Engineer: A glutamate juts from a target helix, with aromatic, basic and acidic side chains of an antibody Fv gathered around it. The target is a plasmid stabilization system protein from Macrococcus, or possibly one domain of it.

The target sequence is: MEIKRYKVTYLSTFYTDLSEIIEYFQNDLRNNLAAEKFLDDVENAVLKRSKTPLILPPVYINTTLDLCFFRIIVSNYSIYYVVNNDNIEFRRIIHNKRDINTSQL

The starting Fv is: VH: EVQLLESGGGLVQPGGSLRLSCAASGFTSNLSPMSWVRQAPGKGLEWVSSIVRIIGKTYYADSVKGRFTISRDNSKNTLYLQMNSLRAEDTAVYYCARLNLGESLSNPILSVWGQGTTVTVSS VL: QAVLTQPASLSASPGASASLTCTLRSGFNVGGYFIYWYQQKPGSPPQYLLRYASDSLKQQGSGVPSRFSGSKDASANAGILLISGLQSEDEADYYCMIDHNGRWVFGGGTKLTVL

Modelled complex:
Amino acid sequence: MEIKRYKVTYLSTFYTDLSEIIEYFQNDLRNNLAAEKFLDDVENAVLKRSKTPLILPPVYINTTLDLCFFRIIVSNYSIYYVVNNDNIEFRRIIHNKRDINTSQL
Amino acid sequence: EVQLLESGGGLVQPGGSLRLSCAASGFTSNLSPMSWVRQAPGKGLEWVSSIVRIIGKTYYADSVKGRFTISRDNSKNTLYLQMNSLRAEDTAVYYCARLNLGESLSNPILSVWGQGTTVTVSS
Amino acid sequence: QAVLTQPASLSASPGASASLTCTLRSGFNVGGYFIYWYQQKPGSPPQYLLRYASDSLKQQGSGVPSRFSGSKDASANAGILLISGLQSEDEADYYCMIDHNGRWVFGGGTKLTVL
Repeated sequence: MEIKRYKVTYLSTFYTDLSEIIEYFQNDLRNNLAAEKFLDDVENAVLKRSKTPLILPPVYINTTLDLCFFRIIVSNYSIYYVVNNDNIEFRRIIHNKRDINTSQL
Repeated sequence: EVQLLESGGGLVQPGGSLRLSCAASGFTSNLSPMSWVRQAPGKGLEWVSSIVRIIGKTYYADSVKGRFTISRDNSKNTLYLQMNSLRAEDTAVYYCARLNLGESLSNPILSVWGQGTTVTVSS
Repeated sequence: QAVLTQPASLSASPGASASLTCTLRSGFNVGGYFIYWYQQKPGSPPQYLLRYASDSLKQQGSGVPSRFSGSKDASANAGILLISGLQSEDEADYYCMIDHNGRWVFGGGTKLTVL
């Protein structure tokens, strides 16, 4: 039985991105249900992907930083992460309609 | 499955301090909100404090704000409640709880509660 | 005024149904929340039963029988826990809860007696 366990880490930018999205739902849209559902969906997606983080190919490669960026789509947002050895690093969560420069990931 | 175990309760005089611990077993992400909820003898449930790591925030009931501090040590998978300036009305069973929002791929949402630890504030 | 109001007690016969209400104070709209329901038996911690936002957005707790169900009455601004086919083991205290911007708000609880 294979027991591959990845250590999960989150950058401060990931926390900041998520906090801004949640506060937008709660404060600007005044929609606590949407905020709670989105937080649930993000957590579920992160936990699920963390068991098999390489199941899909990377969506961007930054050769200057030697990083391959992977993506999880949750509603209208994308979660970006990298994998280093047995560590998964969640870096950003960004609206799907936004143009992405990999230096910002 | 996730299990929570509280400890650190006891008898303390008014004005005293206690630190409660909640050890989590089983894998959980550190994204889920974790909370302390108390229940005075013969009374209902009263929310005390929450830590919501994913948005970097802690929250306190007005009755404990300034006296209680919630924290989490992710390396030990442990939640803490530092209780200072204790009062008789803080006497209660203290439960550690969380919204367990994705622990399993079969994935019913669970709210997990510990067994509680008793705090008695009395002269 | 309490944010969530529950009747203090309710009685129903075995085999009947009980409808437990959780009414939100003016200023809170039941349509904007998951209503969480917990069961507590004497000497035990609360146990999660279910949460309900809508028929398409709800979750039953693991091992919780399907005779427990949630709903809302928008005209009464209330969440509802329906327990059908009442059994003696359903005799317990029942609490509703909402998560309002990171703060958990509990109702006062309803003691259900099965006679």

Analyst: That glutamate is target E36. Binder residues are marked heavy or light, and numbering is sequential along each chain. All the structures and binding effects here come from computation rather than measurement.

Engineer: Does light R51Y do anything to binding at all?

Analyst: Yes, it is predicted to weaken it, so the start remains the running best. Light R51 is a framework residue that forms salt bridges with target E36 and D40. The tyrosine design has no reliable pose, but losing a positive charge beside those acids is a likely cost.

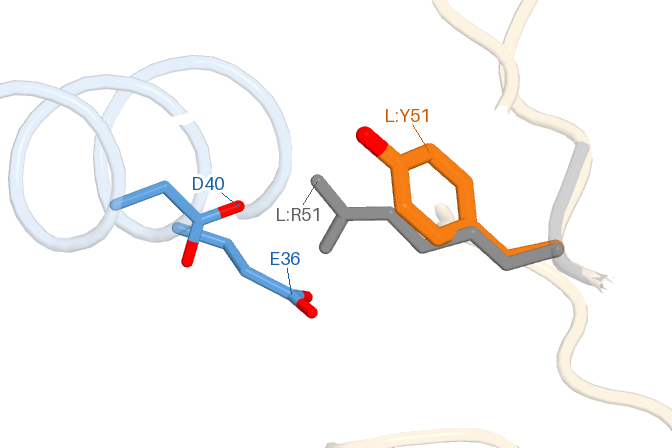
Light R51Y is overlaid on the earlier pose near target E36 and D40, with the old side chain gray, the new one orange and target residues blue. Each close-up shows one of several predicted models, with close polar atoms joined by dashes; a bond that most other predictions lack is treated as absent in the text.

Engineer: Would you label heavy R53F/heavy L105I/light Y33D a gain, a loss or neutral?

Analyst: A large predicted loss. In the running best, heavy R53 in CDR-H2 rests against target Y15, heavy L105 in CDR-H3 against target K48, and light Y33 in CDR-L1 against target N32. The new contacts are uncertain, and no single substitution can be blamed.

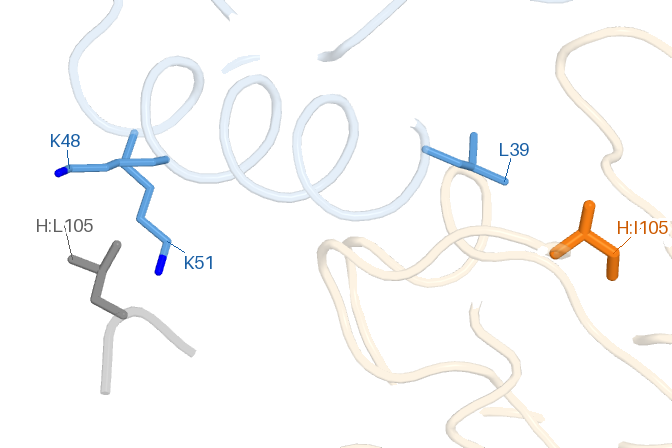
Heavy L105I is overlaid on the earlier pose with target L39, K48 and K51.

Engineer: Does light F34Y/R51G improve binding, or is it a liability?

Analyst: It's a serious liability in the predictions. Light F34 in CDR-L1 lies against target L33 and E36, and where the tyrosine would sit is unresolved. Glycine cannot make the salt bridges of light R51, a plausible cause given that replacing this arginine alone also hurts.

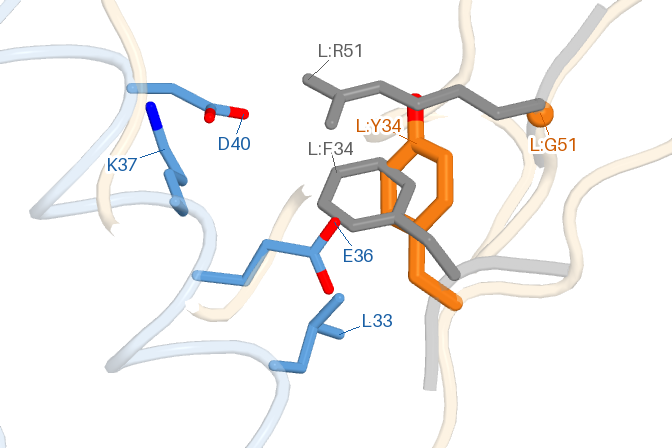
Light F34Y/R51G is overlaid on the earlier pose with target L33, E36, K37 and D40.

Engineer: Does heavy G102S/heavy N107Y/light F34Y bind more tightly than the running best?

Analyst: No, it is expected to bind far less tightly. In CDR-H3, heavy G102 only grazes target N44, and heavy N107 has no lasting target contact. With no trustworthy pose for this design, the contacts don't explain the loss. Light F34Y again has company, so its own effect is unknown.

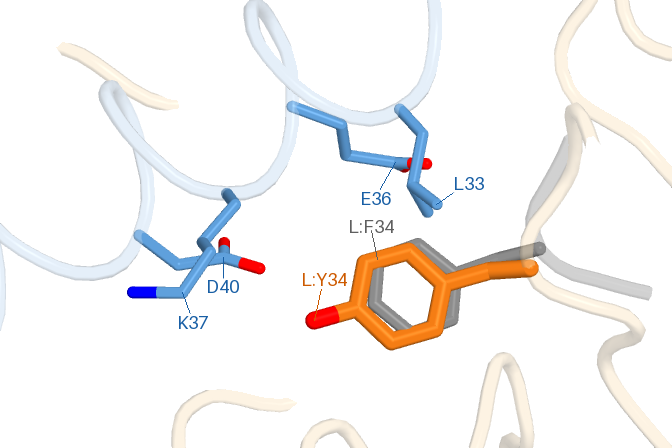
Light F34Y is shown with target L33, E36, K37 and D40.

Engineer: If the binder carried heavy S29L, would binding get stronger?

Analyst: No, predicted binding would weaken sharply instead. This CDR-H1 serine hydrogen-bonds to target E43 and touches target L47. The leucine cannot be placed with confidence, but it lacks the hydroxyl and needs more room, which suggests that a small polar residue suits this spot.

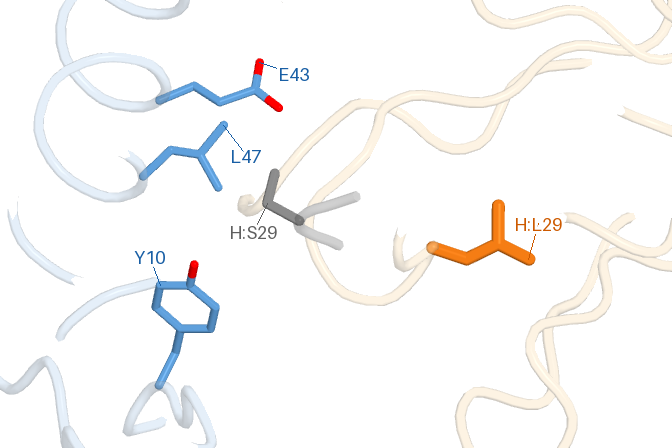
Heavy S29L is overlaid on the earlier pose with target Y10, E43 and L47.

Engineer: True or false: relative to the running best, heavy L31W/light R51H would favor binding.

Analyst: False; it is computed to disfavor binding strongly. Heavy L31 in CDR-H1 nestles against target Y10, E43 and V46. Tryptophan may be too big there, and histidine, shorter and mostly uncharged, is probably a poor stand-in for light R51. No dependable pose supports either inference.

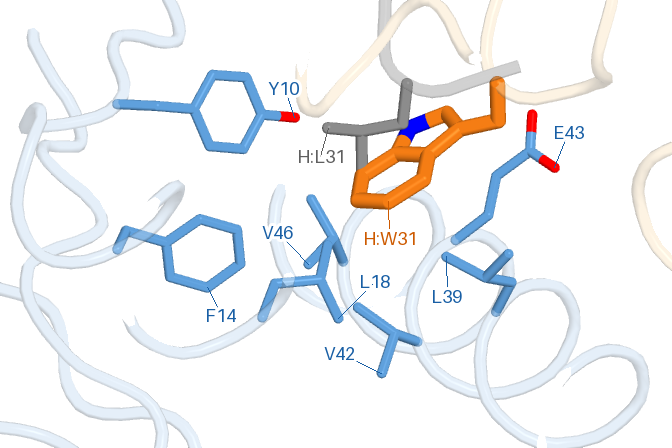
Heavy L31W is shown among target residues including Y10, E43 and V46.

Engineer: Does light G102S have any effect on binding?

Analyst: Yes, it strengthens predicted binding, and this design becomes the running best. The CDR-L3 glycine has no steady contact with the target. The serine just brushes target Q26, while neighboring light N101 stops resting against that residue. So faint a contact hardly explains the gain, though serine may also steady the loop, being less flexible than glycine.

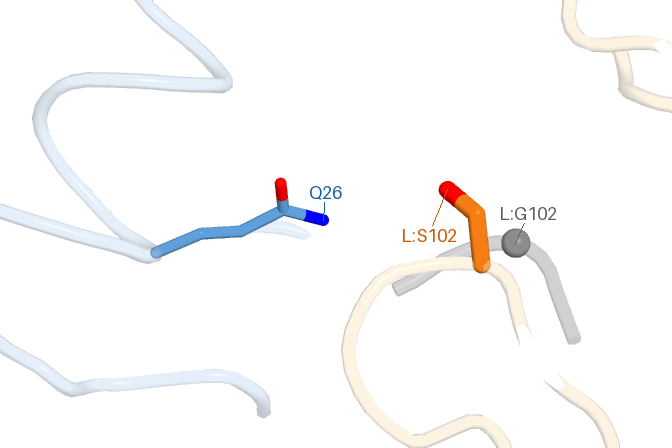
Light G102S is shown with target Q26.

Engineer: Gain, loss or neutral for heavy N100K/light A53V?

Analyst: Loss, and a large one as modelled. Heavy N100 in CDR-H3 skims target D40 and E43, and light A53 in CDR-L2 sits against target L33. Lysine might seem to suit those acids, but the design yields no clear pose. Either larger side chain could be crowding the interface.

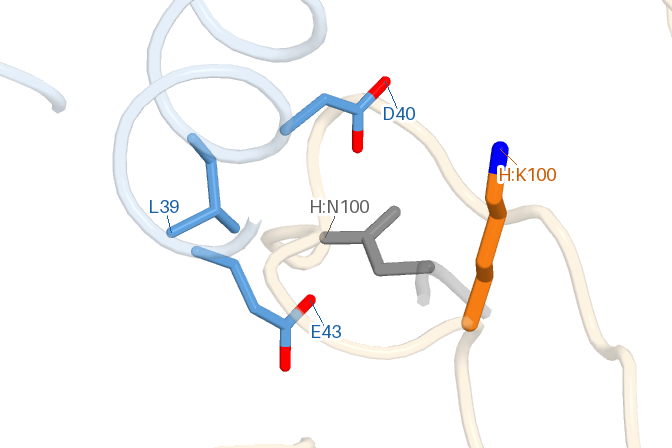
Heavy N100K is overlaid on the earlier pose with target L39, D40 and E43.

Engineer: Is light F34L an improvement or a liability?

Analyst: A major predicted liability. The phenylalanine ring covers target L33 and E36, while the leucine's placement is uncertain. Leucine is also hydrophobic, so the position probably needs the ring's breadth or flat shape.

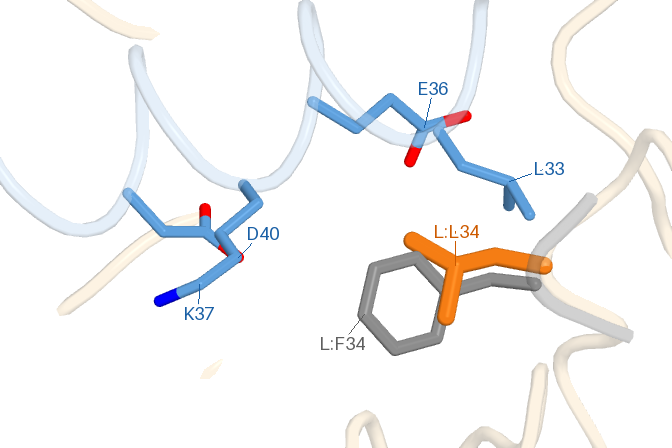
Light F34L is shown with target L33, E36, K37 and D40.

Engineer: Does heavy L31Y/light F34Y/light L57I hold the target more tightly than the running best does?

Analyst: No, much less tightly, by prediction. Beforehand, heavy L31 contacts target Y10 and E43, light F34 contacts target L33 and E36, and light L57 in CDR-L2 contacts target L33 and K37. The new arrangement is unresolved. Both designs with an aromatic at heavy 31 fare badly, hinting at limited space, although neither isolates that substitution.

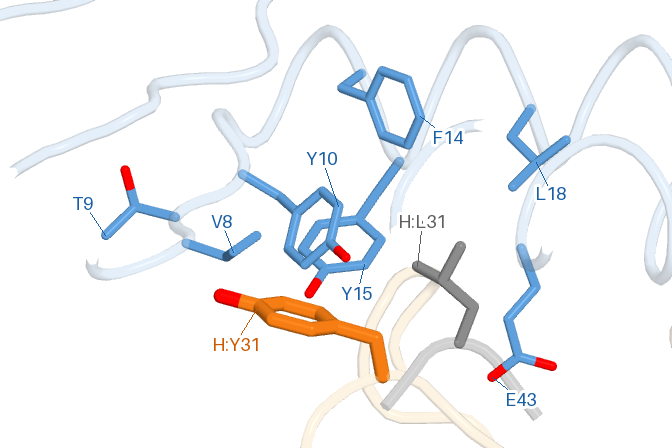
Heavy L31Y is overlaid on the earlier pose among target residues including Y10, F14 and E43.

Engineer: With heavy L101R, would binding get stronger?

Analyst: No, it is expected to weaken greatly. In the running best, this CDR-H3 leucine leans on target E43 and N44. Arginine finds no convincing pose despite the acids nearby. A compact nonpolar side chain may fit this stretch of helix better than a long charged one.

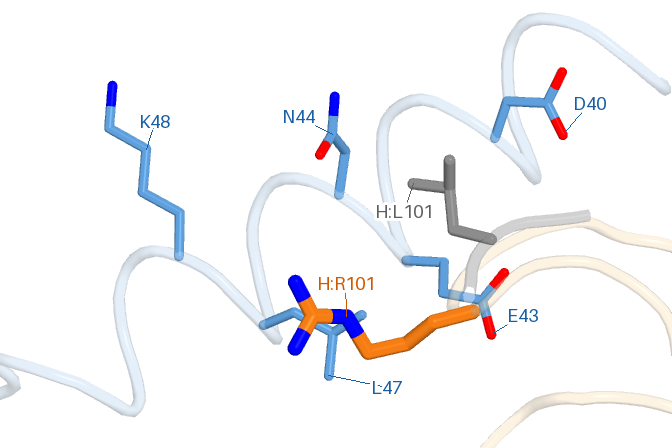
Heavy L101R is overlaid on the earlier pose near target D40, E43 and N44.

Engineer: True or false: heavy R53E/heavy N100V/light G32N would favor binding over the running best.

Analyst: True, as predicted, and all three are carried forward. Heavy R53 hydrogen-bonds to and lies against target Y15, which the glutamate only grazes. Heavy V100 gives up the asparagine's faint contacts with target D40 and E43. Light N32 in CDR-L1 keeps the glycine's backbone-to-backbone hydrogen bond with target L33.

The pose also shifts. Heavy L31 trades contact with target E43 for target L47, and heavy I54 gains packing against target Y10 and E43. Target E43 loses its hydrogen bond with heavy S32 and its salt bridge with heavy R98. The new packing may outweigh those polar losses, but no one substitution can take the credit.

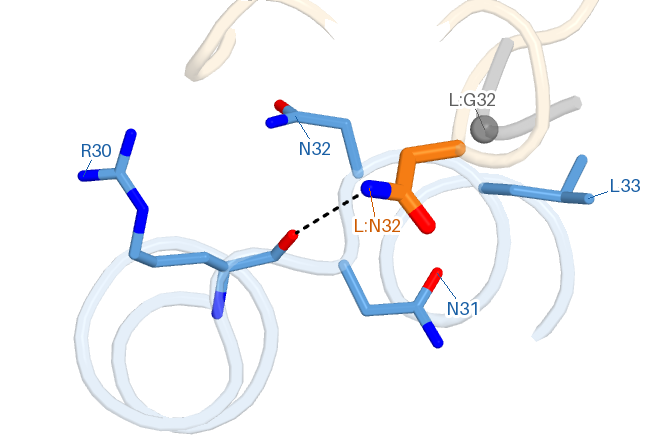
Light G32N is shown with target R30, N31, N32 and L33.

Engineer: Does light F34V change binding at all?

Analyst: Yes, it weakens computed binding severely. The phenylalanine still lies across target L33 and E36 in the running best, and the valine design has no reliable pose. A short, branched side chain probably cannot cover that surface, in keeping with the leucine result.

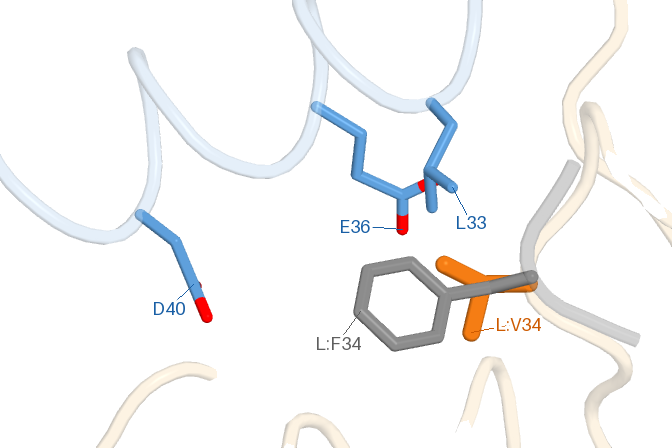
Light F34V is shown with target L33, E36 and D40.

Engineer: How would you label heavy L101F/light F34H/light A53W: gain, loss or neutral?

Analyst: A large loss in predicted binding. Heavy L101 now rests against target D40 and N44, light F34 against target L33 and E36, and light A53 against target L33. Their replacements cannot be located with confidence. Either enlarged side chain might clash, and histidine offers a smaller, more polar ring, but these effects can't be separated.

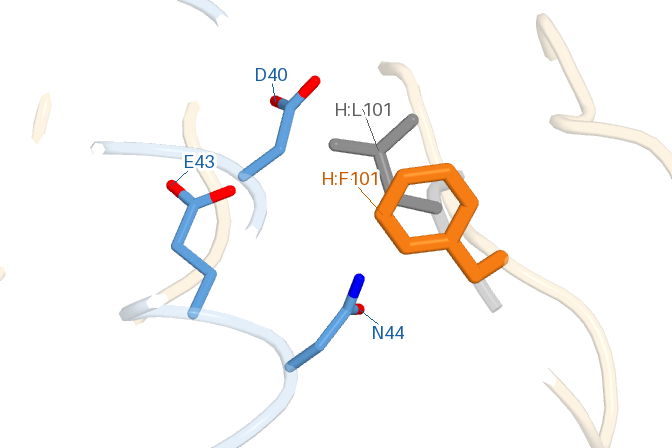
Heavy L101F is overlaid on the earlier pose with target D40, E43 and N44.

Engineer: Does light F34Y/D99N improve binding, or is it a liability?

Analyst: It improves predicted binding and becomes the running best. Light Y34 keeps the ring's contacts with target L33 and E36. Light D99 in CDR-L3 holds a negative charge close to target E36, whereas the neutral asparagine settles against it. Relief of that repulsion is a plausible reason, though neither substitution appears alone. Tyrosine is evidently acceptable here, so the earlier losses involving it may reflect its partners or its surroundings.

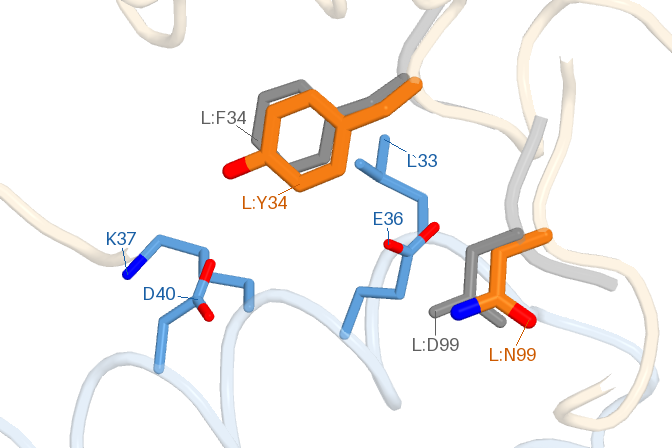
Light F34Y/D99N is shown with target L33, E36, K37 and D40.

Engineer: Which design is best overall?

Analyst: That one, which carries heavy R53E/N100V and light G32N/F34Y/D99N/G102S. It is predicted to bind far better than the start, and its interface is modelled with confidence.

Its sequence is: VH: EVQLLESGGGLVQPGGSLRLSCAASGFTSNLSPMSWVRQAPGKGLEWVSSIVEIIGKTYYADSVKGRFTISRDNSKNTLYLQMNSLRAEDTAVYYCARLVLGESLSNPILSVWGQGTTVTVSS VL: QAVLTQPASLSASPGASASLTCTLRSGFNVGNYYIYWYQQKPGSPPQYLLRYASDSLKQQGSGVPSRFSGSKDASANAGILLISGLQSEDEADYYCMINHNSRWVFGGGTKLTVL

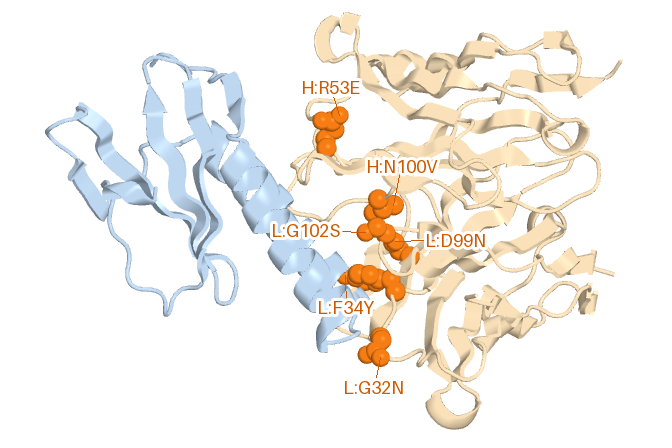
The whole final complex shows the target in pale blue and the binder in pale orange, with side chains that differ from the start as orange spheres.

Engineer: So what does this target want from a binder?

Analyst: Around target L33 and E36, the predictions favor a broad aromatic ring at light 34, either phenylalanine or, alongside neutral light N99, tyrosine. In the best design, light Y36 hydrogen-bonds to target E36, and positive light R51 pairs with target D40. Target L33 also meets small light A53 and the backbone of light N32. Nearby, polar light N101 and S102 hydrogen-bond to target N32 and Q26, respectively.

On the heavy chain, the favored surface is mostly aliphatic. Heavy L31 lies against target Y10, E43, V46 and L47, and heavy L101 against target E43. Heavy I54 and I55 cover the patch around target L18. Small heavy S29 fits beside target L47, and heavy K57 forms a salt bridge with target E23.

The predictions argue against leucine or valine at light 34, leucine at heavy 29, and removing the arginine at light 51. More tentatively, since the evidence comes from combined substitutions, they disfavor aromatics at heavy 31, extra bulk at light 53, and an acid facing target E36. Nor do they reward positive charge simply because the helix is acidic: the designs with lysine at heavy 100 or arginine at heavy 101 both fare far worse.